The target is an HNH domain-containing protein from Acidobacteriota.

Target sequence: MPYKDAETQKAYLRAYDREYYKKNRERLLEKQKEKNKRYLEKVGAWLNELKKGLSCSRCSESHPATLQFHHRDPNEKEFSVSMFRRGKYSKERILAEIAKCEVICANCHAKEHWGYLYE

Starting nanobody, numbered sequentially along the chain: QVQLVESGGGLVQAGGSLRLSCAASGSSGKILSNGWYRQAPGKQRELVATITGGGSTKYADSVKGRFTISRDNAKNTVYLQMNSLKPEDTAVYYCRHFVVSSDLLAQYWGQGTQVTVSS

Modelled complex:
């Protein structure tokens, strides 16, 4: 008879090895996700501090929570403003993109958008 | 600290020309952009023209072909040449400097200069 117990033992060892390597890969991926999360949190804090020196181009509003960056010309956009906090871009690239933008508060932007759509 | 002083405003007949100047004093970081804005009575401040640190320009549709923004880096001065002026161009004109220094943005505004275009 063939070594039935030996063949079963080989299958067990292969399954054990696959599970071991799967767990190690999952652990490394989790560590990378945590590093990425920490970086994006640092960029977000930096963007919040950056806005404290700004004011709306249309009115006197200056509270950072209301201020938005909007591209002057959509054809100059390399990446969207929404990606400043999510895209893991360098500060230098974010500042270069901000140079293409106006600073406008949420209220003034909403009024401008209304005018575009209905006026 | 940066202070901006506009000059060159005044009263002019329709069809005439004016040249606005905006001189910056004090230390500033790397220029991201300079701009001219205007505010007519009862209206929000609106963008007229911008020039980036690299020299790229953008104009409001209402002034294209009539107004020209330029910068003299040696004098730290931004200009707005306004030709073929119309009564609709009557407003207080403001200059803006948008700069970055040590990972901080700063936005400076002048006090404004009156431009009045009579029919």
């Amino acid at each position: 008879m063939p070594y039935k117990d030996a063949e079963t033992q080989k299958a067990y060892l292969r399954a054990y090895d696959r599970e071991y390597y799967k767990k190690n890969r999952e652990r490394l991926l989790e560590k990378q996700k945590e590093k990425n999360k920490r970086y994006l949190e640092k960029v977000g804090a930096w963007l919040n501090e950056l806005k404290k020196g700004l004011s709306c181009s249309r009115c006197s509003e200056s509270h950072p929570a209301t201020l938005q960056f909007h591209h002057r010309d959509p054809n100059e956009k390399e990446f969207s403003v929404s990606m400043f906090r999510r895209g893991k871009y360098s500060k230098e690239r974010i500042l270069a993109e901000i140079a293409k933008c106006e600073v406008i508060c949420a209220n003034c932007h909403a009024k401008e958008h209304w005018g575009y759509l209905y006026e | 600290q940066v202070q901006l002083v506009e000059s060159g405003g005044g009263l002019v007949q329709a069809g005439g020309s004016l040249r606005l100047s905006c001189a910056a004093s004090g230390s500033s970081g790397k220029i991201l952009s300079n701009g001219w804005y205007r505010q007519a009575p009862g209206k929000q401040r609106e963008l007229v023209a911008t020039i980036t640190g690299g020299g790229s320009t953008k104009y409001a549709d209402s002034v294209k072909g009539r107004f020209t923004i330029s910068r003299d880096n040696a004098k730290n001065t931004v200009y707005l040449q306004m030709n073929s002026l119309k009564p609709e161009d009557t407003a207080v004109y403001y200059c803006r400097h948008f700069v970055v220094s040590s990972d901080l943005l700063a936005q400076y505004w002048g006090q404004g200069t009156q431009v009045t275009v009579s029919s």

All structures and effects on binding here are computed predictions, not measurements.

Do D103R and L105F together improve predicted binding? No, they cause a large regression. In the starting binder's CDR3, Asp103 lies against target Trp46, while Leu105 nestles among target Leu50, Leu54, Phe69, Leu95 and Ile98. The variant cannot be placed reliably, so either the charge reversal or the bulkier ring could be responsible.

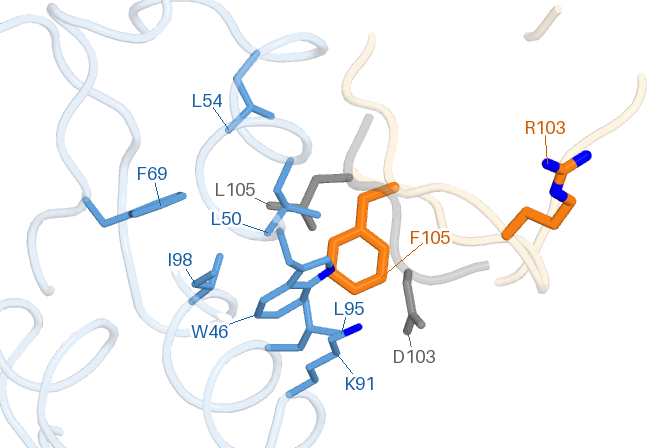
L105F and D103R on the earlier pose near target Trp46, Leu50 and Phe69, with old side chains gray, new ones orange and target residues blue. These views use one predicted model apiece and draw its polar contacts as dashes; the discussion ignores those that don't recur across predictions.

How would you describe the impact of K58R with L105W? Strongly negative, the prediction says. The binder's CDR2 Lys58 only grazes target Arg72 and Asp73, and arginine keeps its charge. Tryptophan is the bigger change and may overfill the hydrophobic site that holds Leu105, though no dependable pose emerges to confirm this.

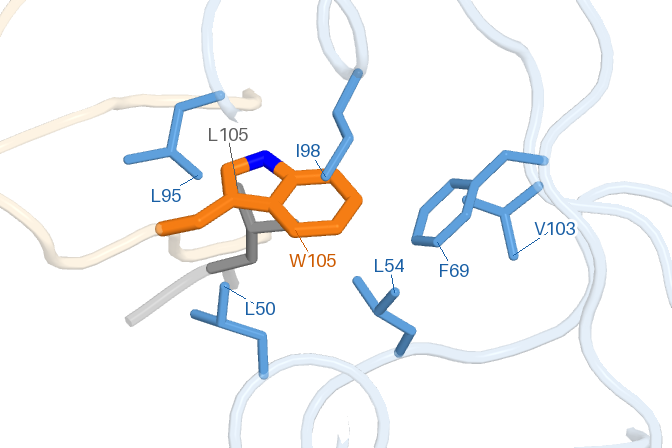
L105W beside target Leu50, Leu54, Phe69 and Ile98.

What happens to binding with G54A and K58S? It is predicted to rise sharply, and this variant becomes the baseline. Binder position 54 has no lasting contact before or after, and Ser58 skims target Arg72 and Asp73 much as lysine did. Elsewhere, binder Tyr37 and Gln107 gain hydrogen bonds to target Ser57, while the Asp103 backbone loses its bond to target Trp46. Removing a positive charge near Arg72 may help, but this round cannot separate the two mutations.

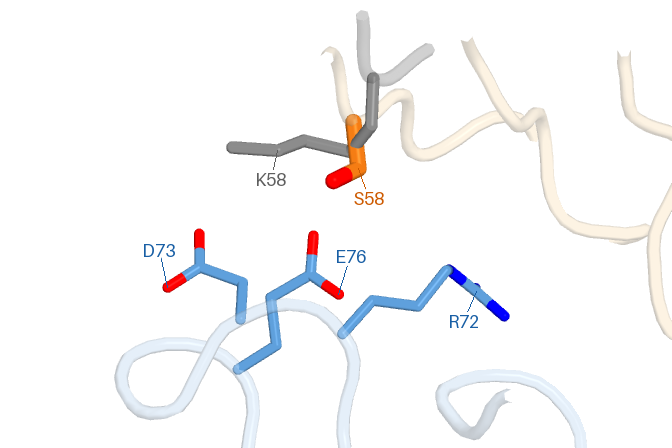
K58S near target Arg72, Asp73 and Glu76.

How is binding affected by T52L and S58N? Very negatively, by prediction. Both binder positions sit at the edge of the CDR2 contact, Thr52 brushing target Arg72 and Ala99, and Ser58 brushing Arg72 and Asp73. The variant's placement is uncertain, and such faint contacts do not explain the loss.

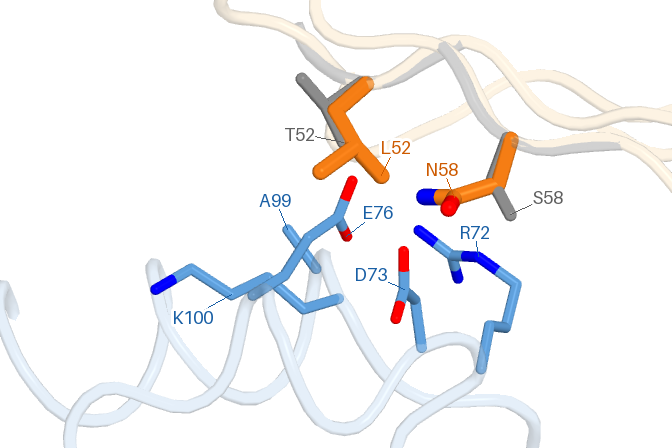
T52L and S58N on the earlier pose, near target Arg72, Asp73 and Ala99.

Does the A106G, Q107A variant show higher predicted affinity than the baseline? No, much lower, and it finds no convincing position on the target. Binder Ala106 hardly meets target Leu54, but Gln107 rests on that residue and hydrogen-bonds to Ser57 and the Ser55 backbone. Alanine has no polar side chain for such bonds, and glycine may also loosen CDR3.

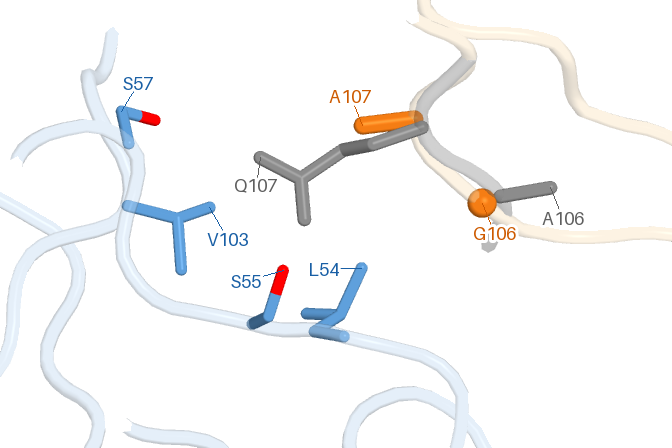
Q107A and A106G on the earlier pose, beside target Leu54, Ser55 and Ser57.

Does L105N make the binder less effective? Yes, it is predicted to be far less effective. Binder Leu105 touches target Leu50, Leu54 and Phe69, whereas asparagine keeps only Leu50. The pose shifts, and binder Tyr37 loses target Glu102. Because asparagine is close to leucine in size, the likely problem is a polar amide on a greasy surface.

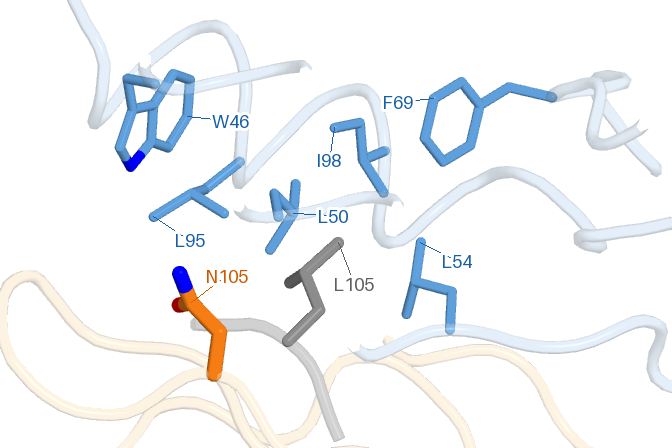
L105N among target Leu50, Leu54 and Phe69.

Does V100Y represent an improvement in predicted binding? Yes, and it joins the baseline. Valine at this CDR3 position reaches only target Leu95. Tyrosine keeps that contact, extends to Leu50 and Trp46, and hydrogen-bonds to Trp46. A long aromatic side chain with a polar tip seems well suited to bridging these helical residues.

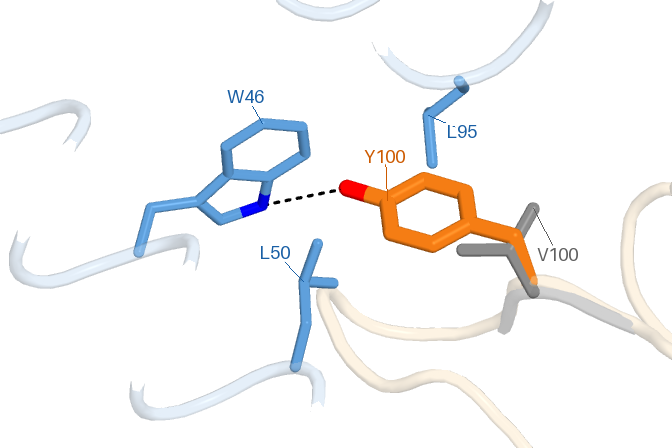
V100Y with target Trp46, Leu50 and Leu95.

What impact would you expect from L32F? The computed effect is strongly negative. In the binder's CDR1, Leu32 sits against target Leu95 and Ala99, and phenylalanine adds Ile98. Binder Asp103 even gains a salt bridge to target Lys91. However, framework Tyr37 loses its hydrogen bonds to target Ser57 and Glu102, suggesting that the larger ring buys local contact by disturbing the fit elsewhere.

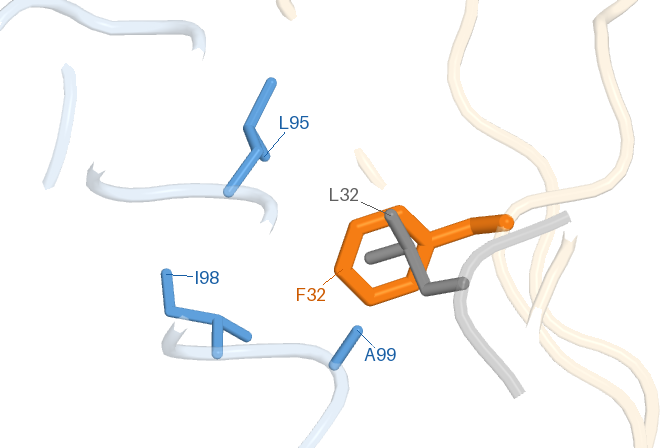
L32F against target Leu95, Ile98 and Ala99.

What happens to binding in the A54G, A106V variant? It likely stays put, and the baseline is unchanged. Binder position 54 still has no regular partner, and Val106 grazes target Leu54 just as alanine did, although binder Leu105 picks up target Ile98. Restoring glycine at no apparent cost hints that K58S mattered more in the earlier pair, unless valine masks a loss here.

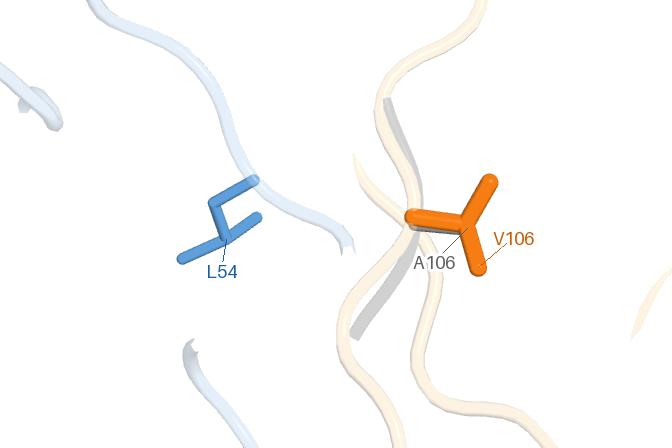
A106V next to target Leu54.

How do T52H, S58H and Q107Y affect predicted binding? Positively, and all three are carried forward. Where binder Thr52 made only glancing contact, His52 hydrogen-bonds to target Glu76 and leans on Ala99 and Lys100. His58 settles against target Arg72, which binder Thr50 releases. Tyr107 trades glutamine's contacts for packing against target Ser57 and Val103, plus a hydrogen bond to the Val103 backbone. Rings that offer both surface and polar groups plausibly suit these mixed patches, but the credit belongs to the set.

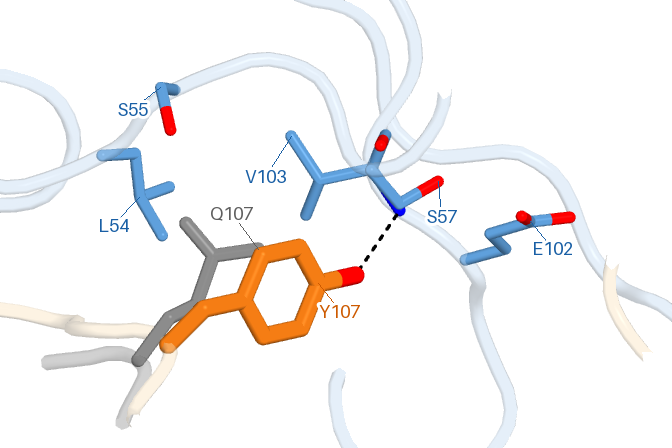
Q107Y with target Leu54, Ser55, Ser57 and Val103.

Does Y100P show enhanced affinity over the baseline? No, predicted affinity is greatly diminished. Proline still meets target Leu50 and Leu95, but the hydrogen bond and packing with Trp46 disappear, and the binder docks differently. Proline lacks tyrosine's reach, and its rigid backbone may also reshape CDR3.

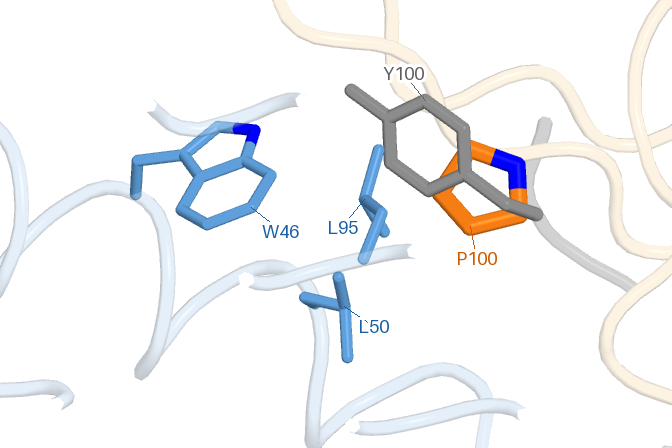
Y100P near target Trp46, Leu50 and Leu95.

Do L32M and Y107D render the binder less effective? Yes, much less, according to the prediction. Binder Met32 retains target Leu95 and Ala99 and adds Ile98. Asp107 gives up tyrosine's hold on target Ser57 and Val103 and merely skirts the loop from Gly53 to Ser55, while binder His52 loses its bond to target Glu76. A short, charged side chain looks a poor substitute for the ring, though methionine may share the blame.

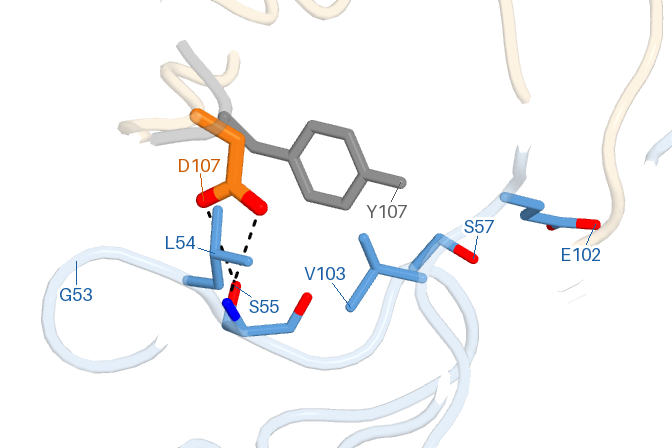
Y107D near target Gly53, Leu54, Ser55, Ser57 and Val103.

Are H52I, H58E and D103V together an improvement? No, they bring a large predicted regression, with no trustworthy pose. Isoleucine cannot make binder His52's hydrogen bond to target Glu76. Glutamate removes the ring lying against target Arg72, and although it might attract that arginine, acidic Asp73 is close by. Valine replaces the binder's Asp103 beside target Trp46, and the individual effects cannot be untangled.

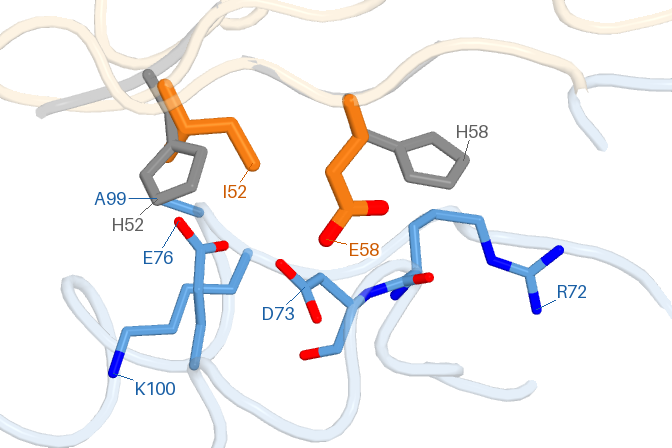
H52I and H58E on the earlier pose, near target Arg72, Asp73 and Glu76.

How would you describe the combined impact of S56K, H58W and L105Y? Very negative, most likely. Binder Ser56 hydrogen-bonds to target Glu76, yet lysine scarcely reaches it despite the opposite charge. Trp58 keeps target Arg72 and adds Asp73. Tyr105 moves toward target Trp46 and Leu95, giving up Leu54, Phe69, Ile98 and a backbone hydrogen bond with Leu50, and binder Tyr37 loses target Glu102. The ring at position 105 may not fit where leucine does, though it is only one of three changes.

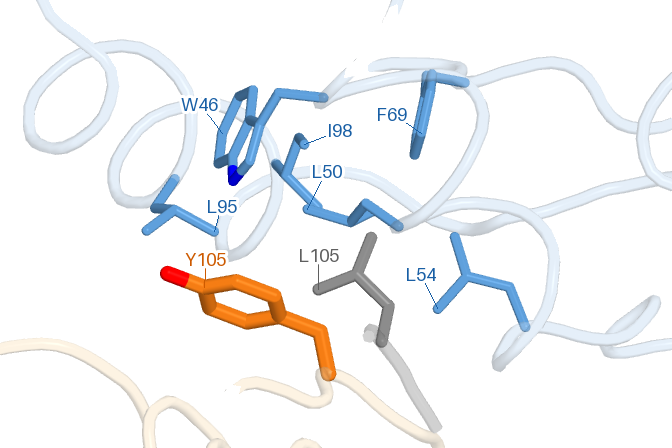
L105Y among target Trp46, Leu50, Leu54, Phe69, Leu95 and Ile98.

What becomes of binding with L32M, H58D and L104D? It is predicted to fall steeply, and the model cannot settle on a placement. The mutations alter the binder's contact with target Leu95 and Ala99, remove its ring at target Arg72, and introduce an acid where Leu104 brushes target Glu49, Leu50, Lys52 and Gly53. Repulsion from Glu49 or Asp73 is possible, but the cause is unresolved.

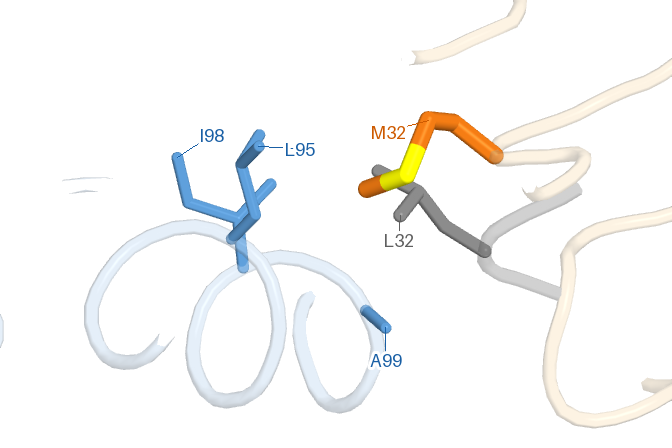
L32M beside target Leu95, Ile98 and Ala99.

How is binding affected by Y100L? The predicted effect is large and negative. Like the original valine, leucine touches only target Leu95, forfeiting Leu50 and Trp46. Binder Tyr37 also loses its hydrogen bond to target Ser57. This single mutation suggests that hydrophobicity alone cannot replace tyrosine's reach and hydrogen bonding.

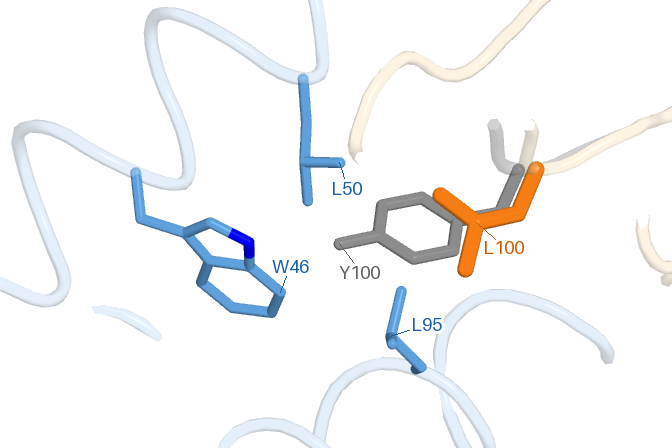
Y100L near target Trp46, Leu50 and Leu95.

Do L32V, S33F and H52I enhance affinity over the baseline? No, modelled affinity drops substantially, and the binding geometry becomes unclear. Valine shortens the binder side chain touching target Leu95 and Ala99, phenylalanine adds bulk where Ser33 just grazes Ala99, and isoleucine removes the histidine bonded to target Glu76. Any of these could upset the fit along that helix or beside it.

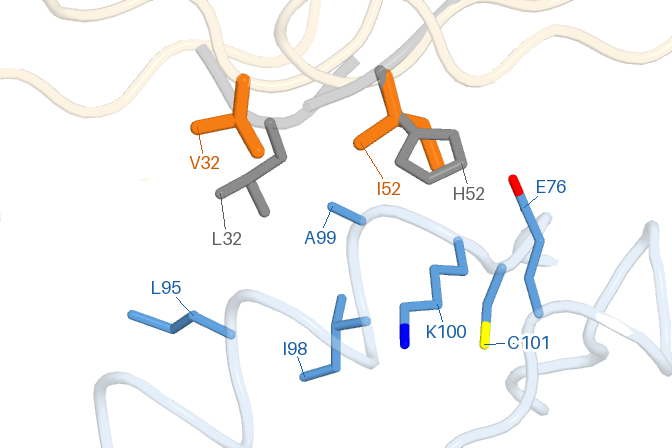
H52I and L32V on the earlier pose, near target Glu76, Leu95, Ala99 and Lys100.

Does D103N make the binder less effective? No, it is predicted to be about equally effective, so the baseline keeps aspartate. Asparagine has nearly the same shape and rests against target Trp46 just as aspartate does. The negative charge therefore appears dispensable here.

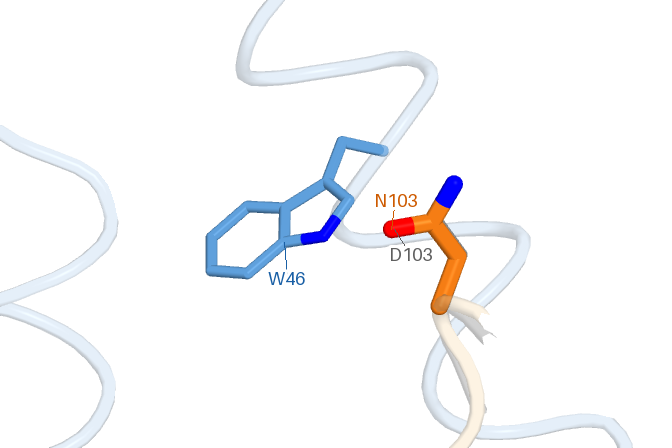
D103N against target Trp46.

Does the Y100F, D103R, L105F variant improve predicted binding? No, it regresses badly and adopts a different pose. Binder Phe100 leaves target Trp46, Leu50 and Leu95 for Leu54, while Arg103 leaves Trp46 for Ser57 and the Cys59 backbone. Phe105 keeps target Leu54, Phe69 and Ile98 and adds Val103, but loses Leu50. The missing tyrosine hydroxyl may contribute, though D103R and L105F fared poorly together even without Y100F.

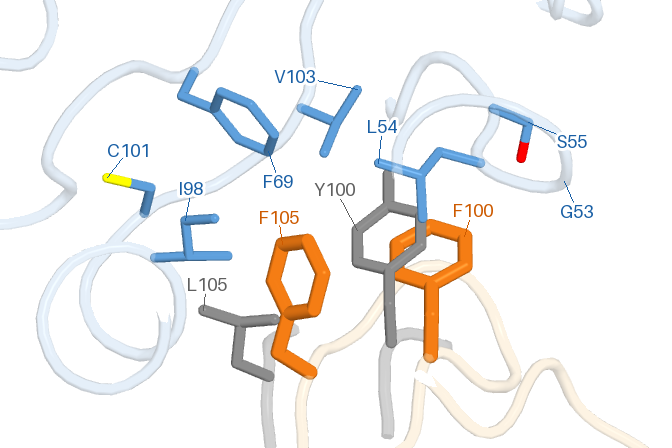
L105F and Y100F near target Leu54, Phe69, Ile98 and Val103, with the old binder laid onto the new pose.

The best design comes from round ten and carries T52H, G54A, K58H, V100Y and Q107Y. It is predicted to bind far better than the starting nanobody, with a confidently modelled interface.

Final sequence: QVQLVESGGGLVQAGGSLRLSCAASGSSGKILSNGWYRQAPGKQRELVATIHGAGSTHYADSVKGRFTISRDNAKNTVYLQMNSLKPEDTAVYYCRHFVYSSDLLAYYWGQGTQVTVSS

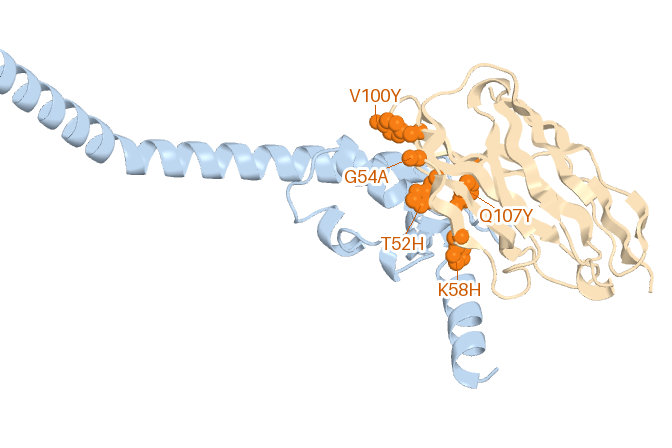
The final complex, with the target pale blue, the binder pale orange and side chains that differ from the start shown as orange spheres.

For this target, the predictions favor a CDR3 that covers the hydrophobic surface of target Trp46, Leu50, Leu54, Phe69, Leu95, Ile98 and Val103. Binder position 100 does best with tyrosine, which spans Leu95 to Trp46 and hydrogen-bonds there. Position 105 favors leucine, since asparagine loses contact and every combination placing an aromatic ring there does much worse. Binder Phe98 lies against target Ile98 and Val103, CDR1 Leu32 covers Leu95 and Ala99, and position 103 accepts aspartate or asparagine beside Trp46.

Around that core, the predictions favor side chains that can both pack and hydrogen-bond. Binder His52 facing target Glu76, His58 against Arg72, and Tyr107 at Ser57 and Val103 help as a group, with binder Ser56 also bonding to Glu76. Framework Tyr37 is worth preserving, as its hydrogen bonds to target Ser57 or Glu102 vanish in several designs predicted to be weaker.

The changes to avoid, on these predictions, are proline or leucine at binder position 100, a polar or bulky replacement for Leu105, and phenylalanine at position 32. Aliphatic residues at 52, acids at 58, and alanine or aspartate at 107 also look unfavorable, though they appear only in combinations. A new local contact seems worth having only when the rest of the interface stays in place.